# Editing a nanobody against a cold-shock protein

The starting design was a 122-residue nanobody with no reliably predicted way of sitting on its target, a cold-shock protein from Alphaproteobacteria. All structures and effects on binding described here came from a structure prediction model, and none was measured in a laboratory.

Target sequence: MALGTVKWFSTTKGYGFIRPDEGARDIFVHITALRRSGLAGLVEGERVEFELTQDSEGKASATSLRLLASAPQDKGAPDPSGD

Starting nanobody: QVQLQESGGGSVQAGGSLTLSCAASGYTIYIIGMGWFRQAPGKENEGVAAIRLFDGATTYADSVKGRFTISRDNAKDTVYLRMNSLKPEDTAIYYCASEEPSPDEDPEFAYWGQGTQVTVSS

Backbone model:
Amino acid sequence: MALGTVKWFSTTKGYGFIRPDEGARDIFVHITALRRSGLAGLVEGERVEFELTQDSEGKASATSLRLLASAPQDKGAPDPSGD
Amino acid sequence: QVQLQESGGGSVQAGGSLTLSCAASGYTIYIIGMGWFRQAPGKENEGVAAIRLFDGATTYADSVKGRFTISRDNAKDTVYLRMNSLKPEDTAIYYCASEEPSPDEDPEFAYWGQGTQVTVSS
Repeated sequence: MALGTVKWFSTTKGYGFIRPDEGARDIFVHITALRRSGLAGLVEGERVEFELTQDSEGKASATSLRLLASAPQDKGAPDPSGD
Repeated sequence: QVQLQESGGGSVQAGGSLTLSCAASGYTIYIIGMGWFRQAPGKENEGVAAIRLFDGATTYADSVKGRFTISRDNAKDTVYLRMNSLKPEDTAIYYCASEEPSPDEDPEFAYWGQGTQVTVSS
């Protein structure tokens, strides 16, 4: 699974791109992959988790997408300051 | 890598019909559109028909409007070109091509099949 931020998405064009947290290339996402993930669309700036598929030329696409709203990112680890 | 495999070409008499098919395989999740192009001997490559896979929107060359229909199989990465009322001037090698998306540019037809011959005799 990879993390990224929605660069843009167009329901008129039926696709968009995600800026991944790691890597140099924007990640293609098709509206069909969103619908299979239970999403109607994406909004610029949204945080997403997704599976990444790449070809041999480094072109990539996103599948199995999930929005990272105020998701439970709490790992149960104590505050490093120890208070 | 996307591979495109055309089929359905052949010889037919004028007024006849043929249906070409193009199956995409490999890294097909990157395909946003598909189209057909043709090249007759001694002529430049010309666009024939294209379909946007998301919503099925189609475009056609004026020379084939009303005679040719592009369509897709929603369950597979396959497109068809139904050619009716064929004329000798439709004789050409027909190529399938797929569009590749770009984050900052308009899409381009980036992958091409090897072509299938269509011959229309009078």

Residues are numbered sequentially along each chain, without an antibody numbering scheme, and belong to the binder unless marked as the target's. Each variant was made from the baseline, the best design so far, and compared with it.

## Tyrosine in place of Gly26

With tyrosine at this CDR1 position, the design ranked far higher. It now had a defined pose, in which Tyr26 rested against target Glu57. Glycine is flexible and has no side chain, so the ring may have both supplied a contact surface and steadied the loop. This variant became the baseline.

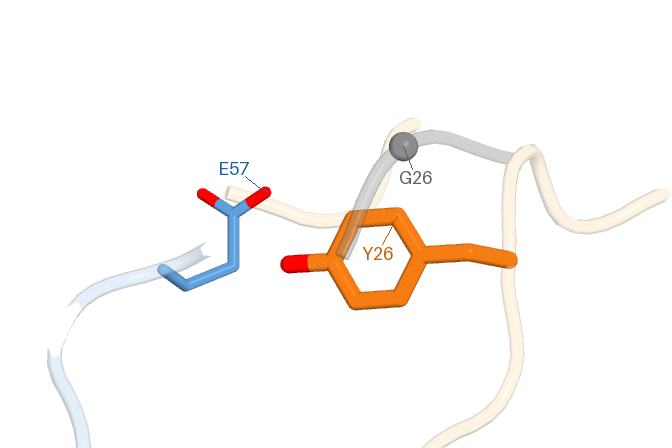
Tyrosine in place of Gly26 near target Glu57, with the old binder laid onto the new pose (old residue gray, new side chain orange, target blue). In every panel, a dashed line is a polar contact in that particular model; the text counts only contacts that most of the models share.

## Tryptophan in place of both Phe54 and Glu100

The modelled interaction got stronger with the two tryptophans. In CDR2, Trp54 kept the phenylalanine's packing against target Lys13, Gly14 and Ile31, and added hydrogen bonding to the target backbone at Thr12 and Lys13. Tryptophan's ring has an NH donor that phenylalanine lacks.

In CDR3, Trp100 lay against target Lys59, replacing the glutamate's salt bridge, while elsewhere Arg52 gained packing with target Thr12. Neither edit could be credited alone, and both were carried forward.

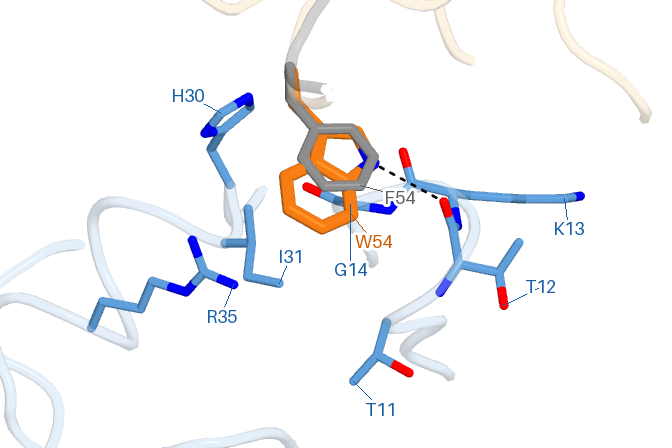
Tryptophan in place of Phe54, with target Thr12, Lys13, Gly14 and Ile31.

## Arginine in place of Tyr26, asparagine in place of Pro107

This pair was expected to hurt binding badly. Arg26 still lay against target Glu57 and added a salt bridge to it. Asn107 hydrogen-bonded to target Tyr15, which the proline had only grazed. These apparent gains did not explain the result, and the baseline stayed.

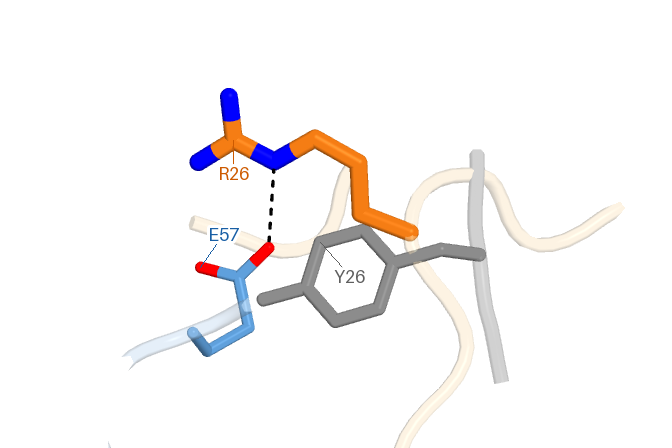
Arginine in place of Tyr26, beside target Glu57.

## Proline in place of Ile29, phenylalanine in place of Trp54, glutamate in place of Trp100

Adding Pro29 while undoing both tryptophans gave a variant that ranked lower. Pro29 kept the isoleucine's contact with target His30 but lost target Phe28. Phe54 packed without the tryptophan's hydrogen bonds, and Glu100 regained its salt bridge to target Lys59. Thr28 also let go of target Asp55, and Tyr30 of target Ala60. The decline fitted the earlier benefit of the tryptophan pair, although the proline's share was unknown.

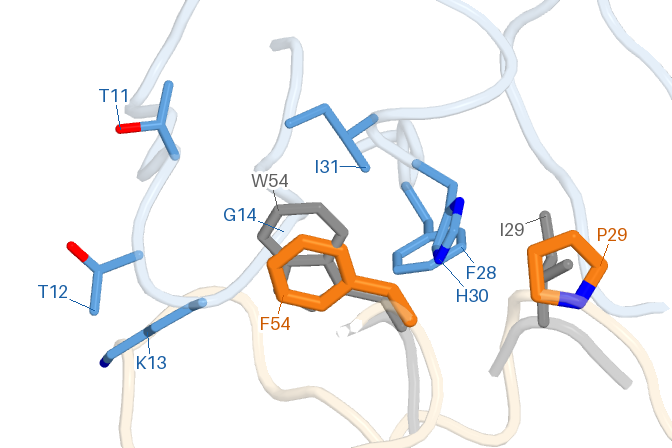
Phenylalanine in place of Trp54 and proline in place of Ile29, with target Lys13, Gly14, Phe28 and His30.

## Lysine in place of Thr28, glutamate in place of Arg52, isoleucine in place of Pro103

By the score, this triple edit was far inferior. The model could no longer place the binder reliably. In the baseline, Thr28 had hydrogen-bonded to target Asp55 and Arg52 to the backbone of target Thr12, while Pro103 had met target Trp8, Phe17 and Asp26. With all three loops altered, no single edit could be blamed.

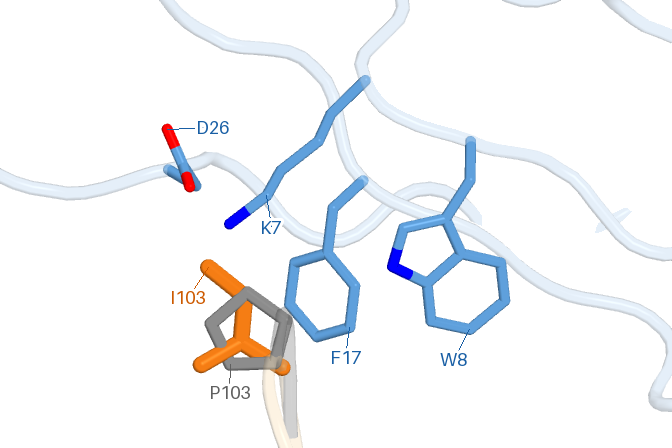
Isoleucine in place of Pro103, with target Lys7, Trp8, Phe17 and Asp26.

## Phenylalanine in place of Trp54, threonine in place of Asp104

Together, Phe54 and Thr104 made the modelled interaction much weaker. Position 54 again lost its hydrogen bonds to the target backbone. Asp104 had formed a salt bridge with target Lys7 while lying near the like charge of target Asp26, whereas Thr104 merely brushed target Trp8. Any relief from repulsion apparently failed to offset the lost polar contacts.

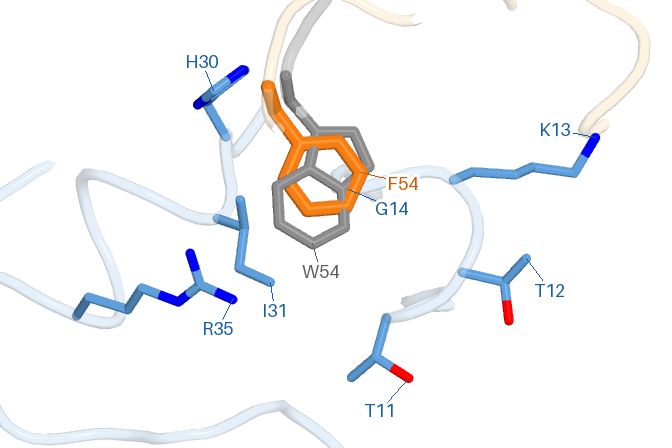
Phenylalanine in place of Trp54, with target Thr12, Lys13, Gly14 and Ile31.

## Lysine in place of Ser102, leucine in place of Pro103

These neighboring CDR3 edits sent the design far down the ranking. Lys102, like the serine, only skimmed the target's aromatic residues. Leu103 still packed against target Phe17 and Asp26 but lacked the proline's backbone hydrogen bond to target Trp8. Although Trp54 reached target Arg35, Ile32, Arg52 and Pro101 each lost some packing, suggesting that the disturbance spread beyond the edited positions.

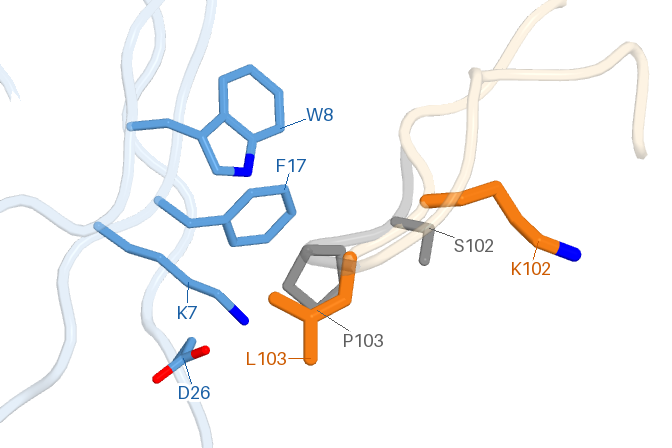
Leucine in place of Pro103 and lysine in place of Ser102, with target Trp8, Phe17 and Asp26.

## Serine in place of Asp55, alanine in place of Pro103

The variant with these two smaller residues was much inferior by the score. Ser55 lost the light touch that the binder's Asp55 had made on target Thr12, while Ala103 kept the proline's contacts. Trp54 gained packing with target His30 but lost its hydrogen bond to the backbone of target Thr12. Such modest changes explained little of so large a drop. Losing proline's rigidity may have contributed.

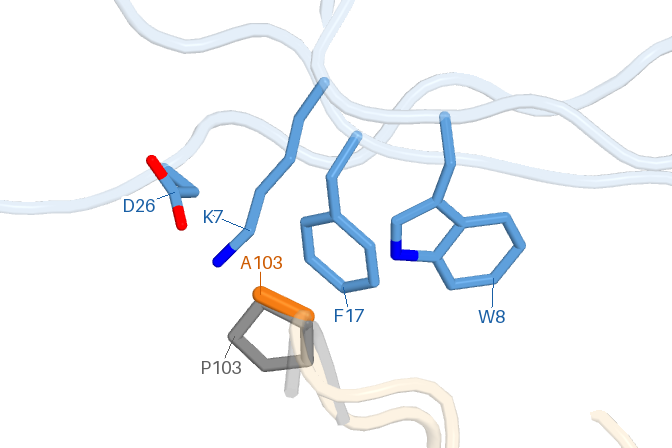
Alanine in place of Pro103, with target Trp8, Phe17 and Asp26.

## Glycine in place of Tyr26, asparagine in place of Arg52

Restoring Gly26 alongside Asn52 was expected to hurt greatly. No dependable pose remained once the tyrosine against target Glu57 and the arginine against target Thr12 and Lys13 were gone. This echoed the starting design, which also had Gly26, though the asparagine may have added to the damage.

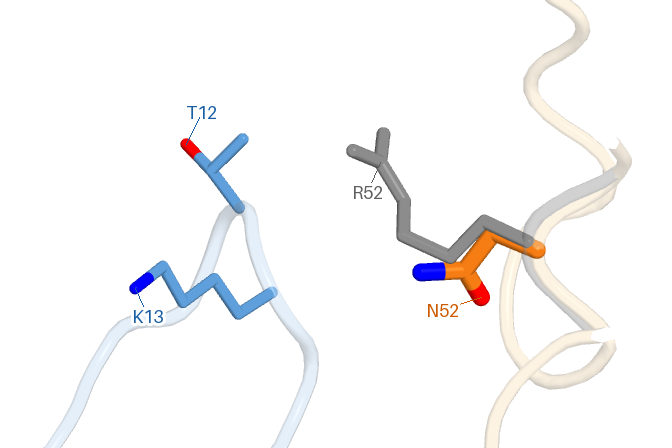
Asparagine in place of Arg52 near target Thr12 and Lys13, with the variant laid onto the earlier design's pose.

## Arginine in place of Tyr111

This single CDR3 edit ranked far lower. Neither residue touched the target consistently in this comparison, and the only contact lost was the packing of Arg52 against target Lys13. The contacts left the size of the drop unexplained, but the tyrosine may have supported the loop's shape.

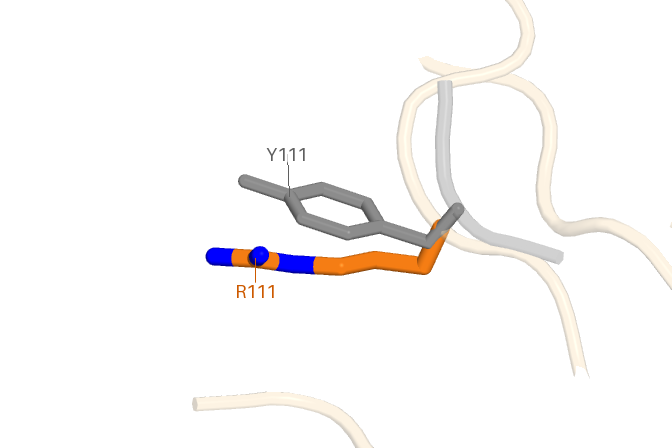
Arginine in place of Tyr111, with no target residue close enough to be drawn.

## Glutamine in place of Tyr30, tryptophan in place of Ile32

The modelled interaction weakened sharply with Gln30 and Trp32, and the binder's placement became uncertain. Tyr30 had lain against target Phe28, Lys59 and Ala60, hydrogen-bonding to that alanine's backbone. Ile32 had touched target Tyr15 and Phe28. Glutamine may have covered too little of this patch, or tryptophan may have crowded it.

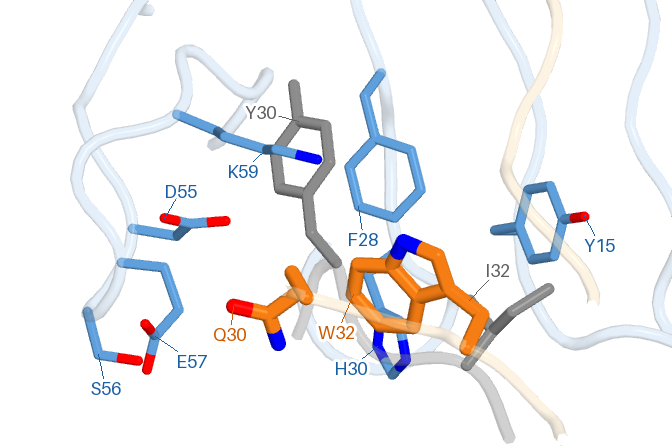
Tryptophan in place of Ile32 and glutamine in place of Tyr30, with target Tyr15, Phe28 and Lys59.

## Phenylalanine in place of Tyr30, proline in place of Ile32, phenylalanine in place of Trp54

This combination ranked far below the baseline and yielded no trustworthy pose. The phenylalanines removed the hydroxyl and ring NH with which Tyr30 and Trp54 could bond to the target backbone. Proline might also have distorted CDR1 where Ile32 had met target Tyr15 and Phe28. These effects could not be separated.

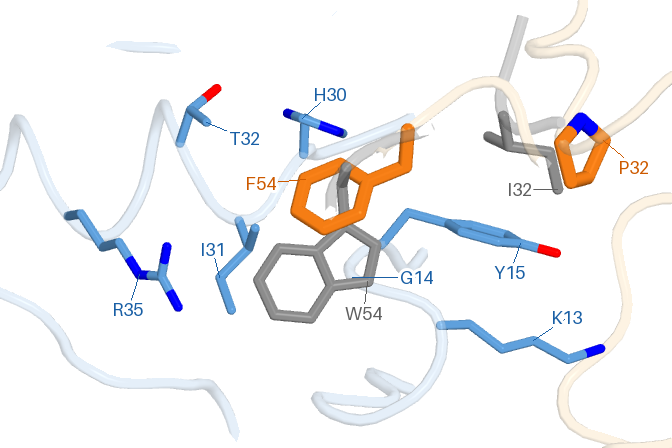
Phenylalanine in place of Trp54 and proline in place of Ile32, with target Lys13, Gly14, Tyr15 and Ile31.

## Phenylalanine in place of Trp54, tyrosine in place of Pro103

With Phe54 and Tyr103, the design was inferior by the score. Phe54 retained only the packing against target Gly14 and Ile31. Tyr103 kept the backbone hydrogen bond to target Trp8 and the contact with target Asp26, but both it and Pro101 were off target Phe17. Arg52 also lost packing with target Thr12 and Lys13. A looser fit of both CDR2 and CDR3 was a plausible cause.

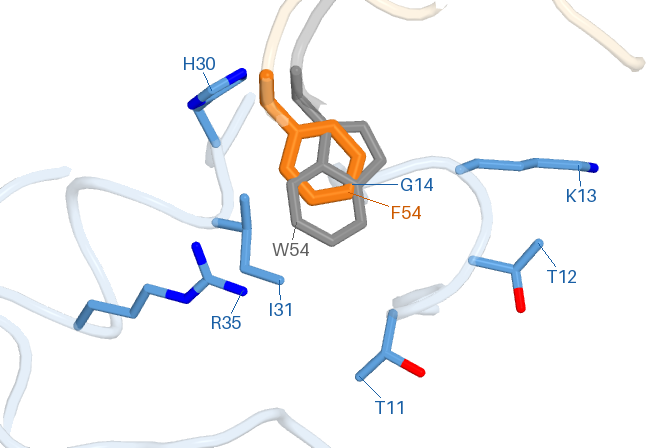
Phenylalanine in place of Trp54, with target Lys13, Gly14 and Ile31.

## Arginine in place of Tyr30

Arginine at position 30 was expected to hurt severely. It preserved the tyrosine's packing against target Phe28 and hydrogen bond to the backbone of target Ala60, and added a salt bridge to target Asp55. However, packing against target Lys59 and Ala60 disappeared, as did Thr28's hydrogen bond to target Asp55 and Asp104's salt bridge to target Lys7. The new charge pair apparently did not repay those losses, and the baseline kept Tyr30.

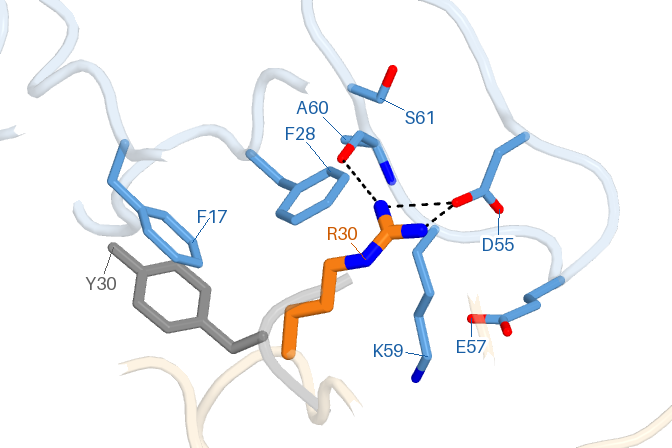
Arginine in place of Tyr30 near target Phe28, Asp55, Lys59 and Ala60, with the old binder laid onto the new pose.

## Proline in place of Ile29, arginine in place of Tyr30, glutamate in place of Asp55

These three edits together made the modelled interaction stronger. Arg30 again formed a salt bridge with target Asp55 and held target Phe28 and the Ala60 backbone. This time it also kept the packing against target Lys59 and hydrogen-bonded to target Ser61. Pro29 rested on target His30, and the binder's Glu55 only grazed target Thr12 and Lys13.

Tyr26 switched from packing against target Glu57 to hydrogen bonding with it, joined by the backbone of Val2, and Trp54 gained target His30. Positions 29 and 32 lost target Phe28, and Thr28 lost its bond to target Asp55.

Since Arg30 alone had ranked far lower, one or both companion edits evidently mattered. Proline may have reshaped CDR1 to suit the arginine, but no variant isolated that effect. All three edits entered the baseline.

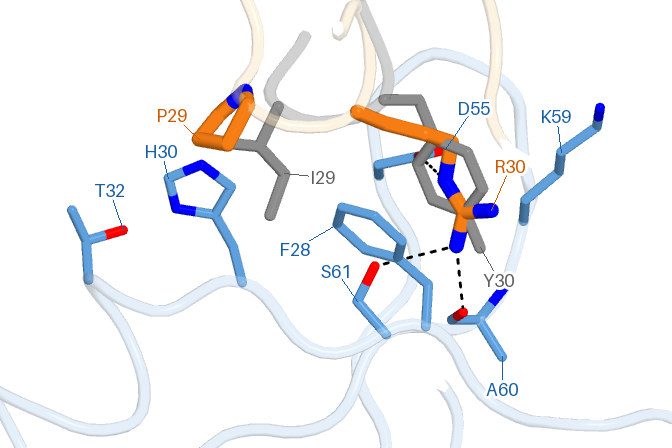
Arginine in place of Tyr30 and proline in place of Ile29, with target Phe28, His30, Asp55, Lys59 and Ser61.

## Phenylalanine in place of Pro103

Phenylalanine here ranked far lower than the new baseline. It packed against target Phe17 and Asp26 as proline had, but the backbone hydrogen bond to target Trp8 was gone. Earlier variants with alanine or tyrosine had kept that bond and still ranked lower, albeit with other edits present. Proline's compact shape and constrained backbone therefore seemed a better common explanation than the bond alone, and Pro103 stayed.

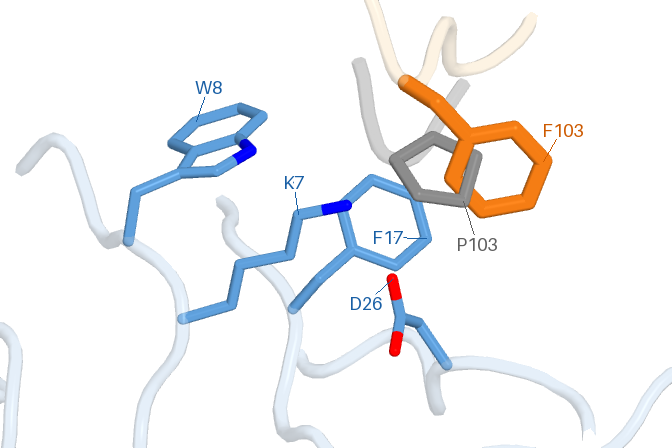
Phenylalanine in place of Pro103, with target Trp8, Phe17 and Asp26.

## The final design

The best design ranked far above the start and had a confidently predicted interface. It carried tyrosine in place of Gly26, proline in place of Ile29, arginine in place of Tyr30, glutamate in place of Asp55, and tryptophan in place of both Phe54 and Glu100.

Final sequence: QVQLQESGGGSVQAGGSLTLSCAASYYTPRIIGMGWFRQAPGKENEGVAAIRLWEGATTYADSVKGRFTISRDNAKDTVYLRMNSLKPEDTAIYYCASEWPSPDEDPEFAYWGQGTQVTVSS

Some contacts in the final model differed from those in the earlier comparisons. Trp54 packed against target Gly14, His30, Ile31, Thr32 and Arg35 without its earlier hydrogen bonds. Trp100 lay against target Glu57, to which Tyr111 now hydrogen-bonded.

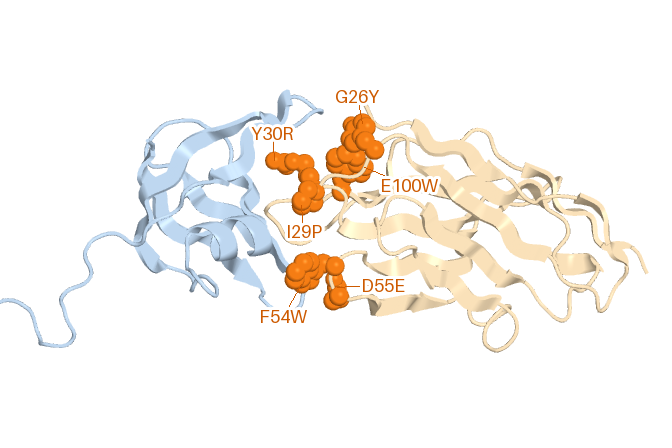
The whole final complex, with the target pale blue, the binder pale orange and the side chains that differ from the start as orange spheres.

## What this target wants from a binder

The predictions favored compact, nonpolar residues on the target's aromatic surface: Ile32 on target Tyr15, Pro101 on target Tyr15, Phe17 and Phe28, and Pro103 on target Phe17 with its backbone bonded to target Trp8. Beside them, the acidic Glu105 paired with target Lys13.

Around that surface, they favored large side chains able both to pack and to make polar contacts. These were tyrosine at 26 near target Ser56 and Glu57, and the jointly introduced tryptophans at 54 and 100. Position 30 suited a residue that covered target Phe28 and Lys59 while bonding to the backbone of target Ala60. Tyrosine did this, and arginine was favored only in the company of Pro29 and Glu55.

The predictions argued most directly against phenylalanine at 103, arginine at 111 and an unaccompanied arginine at 30. Every variant that replaced Tyr26, Arg52, Trp54 or Pro103 also ranked lower, although nearly all carried other edits. An added salt bridge was not enough to make the modelled interaction stronger.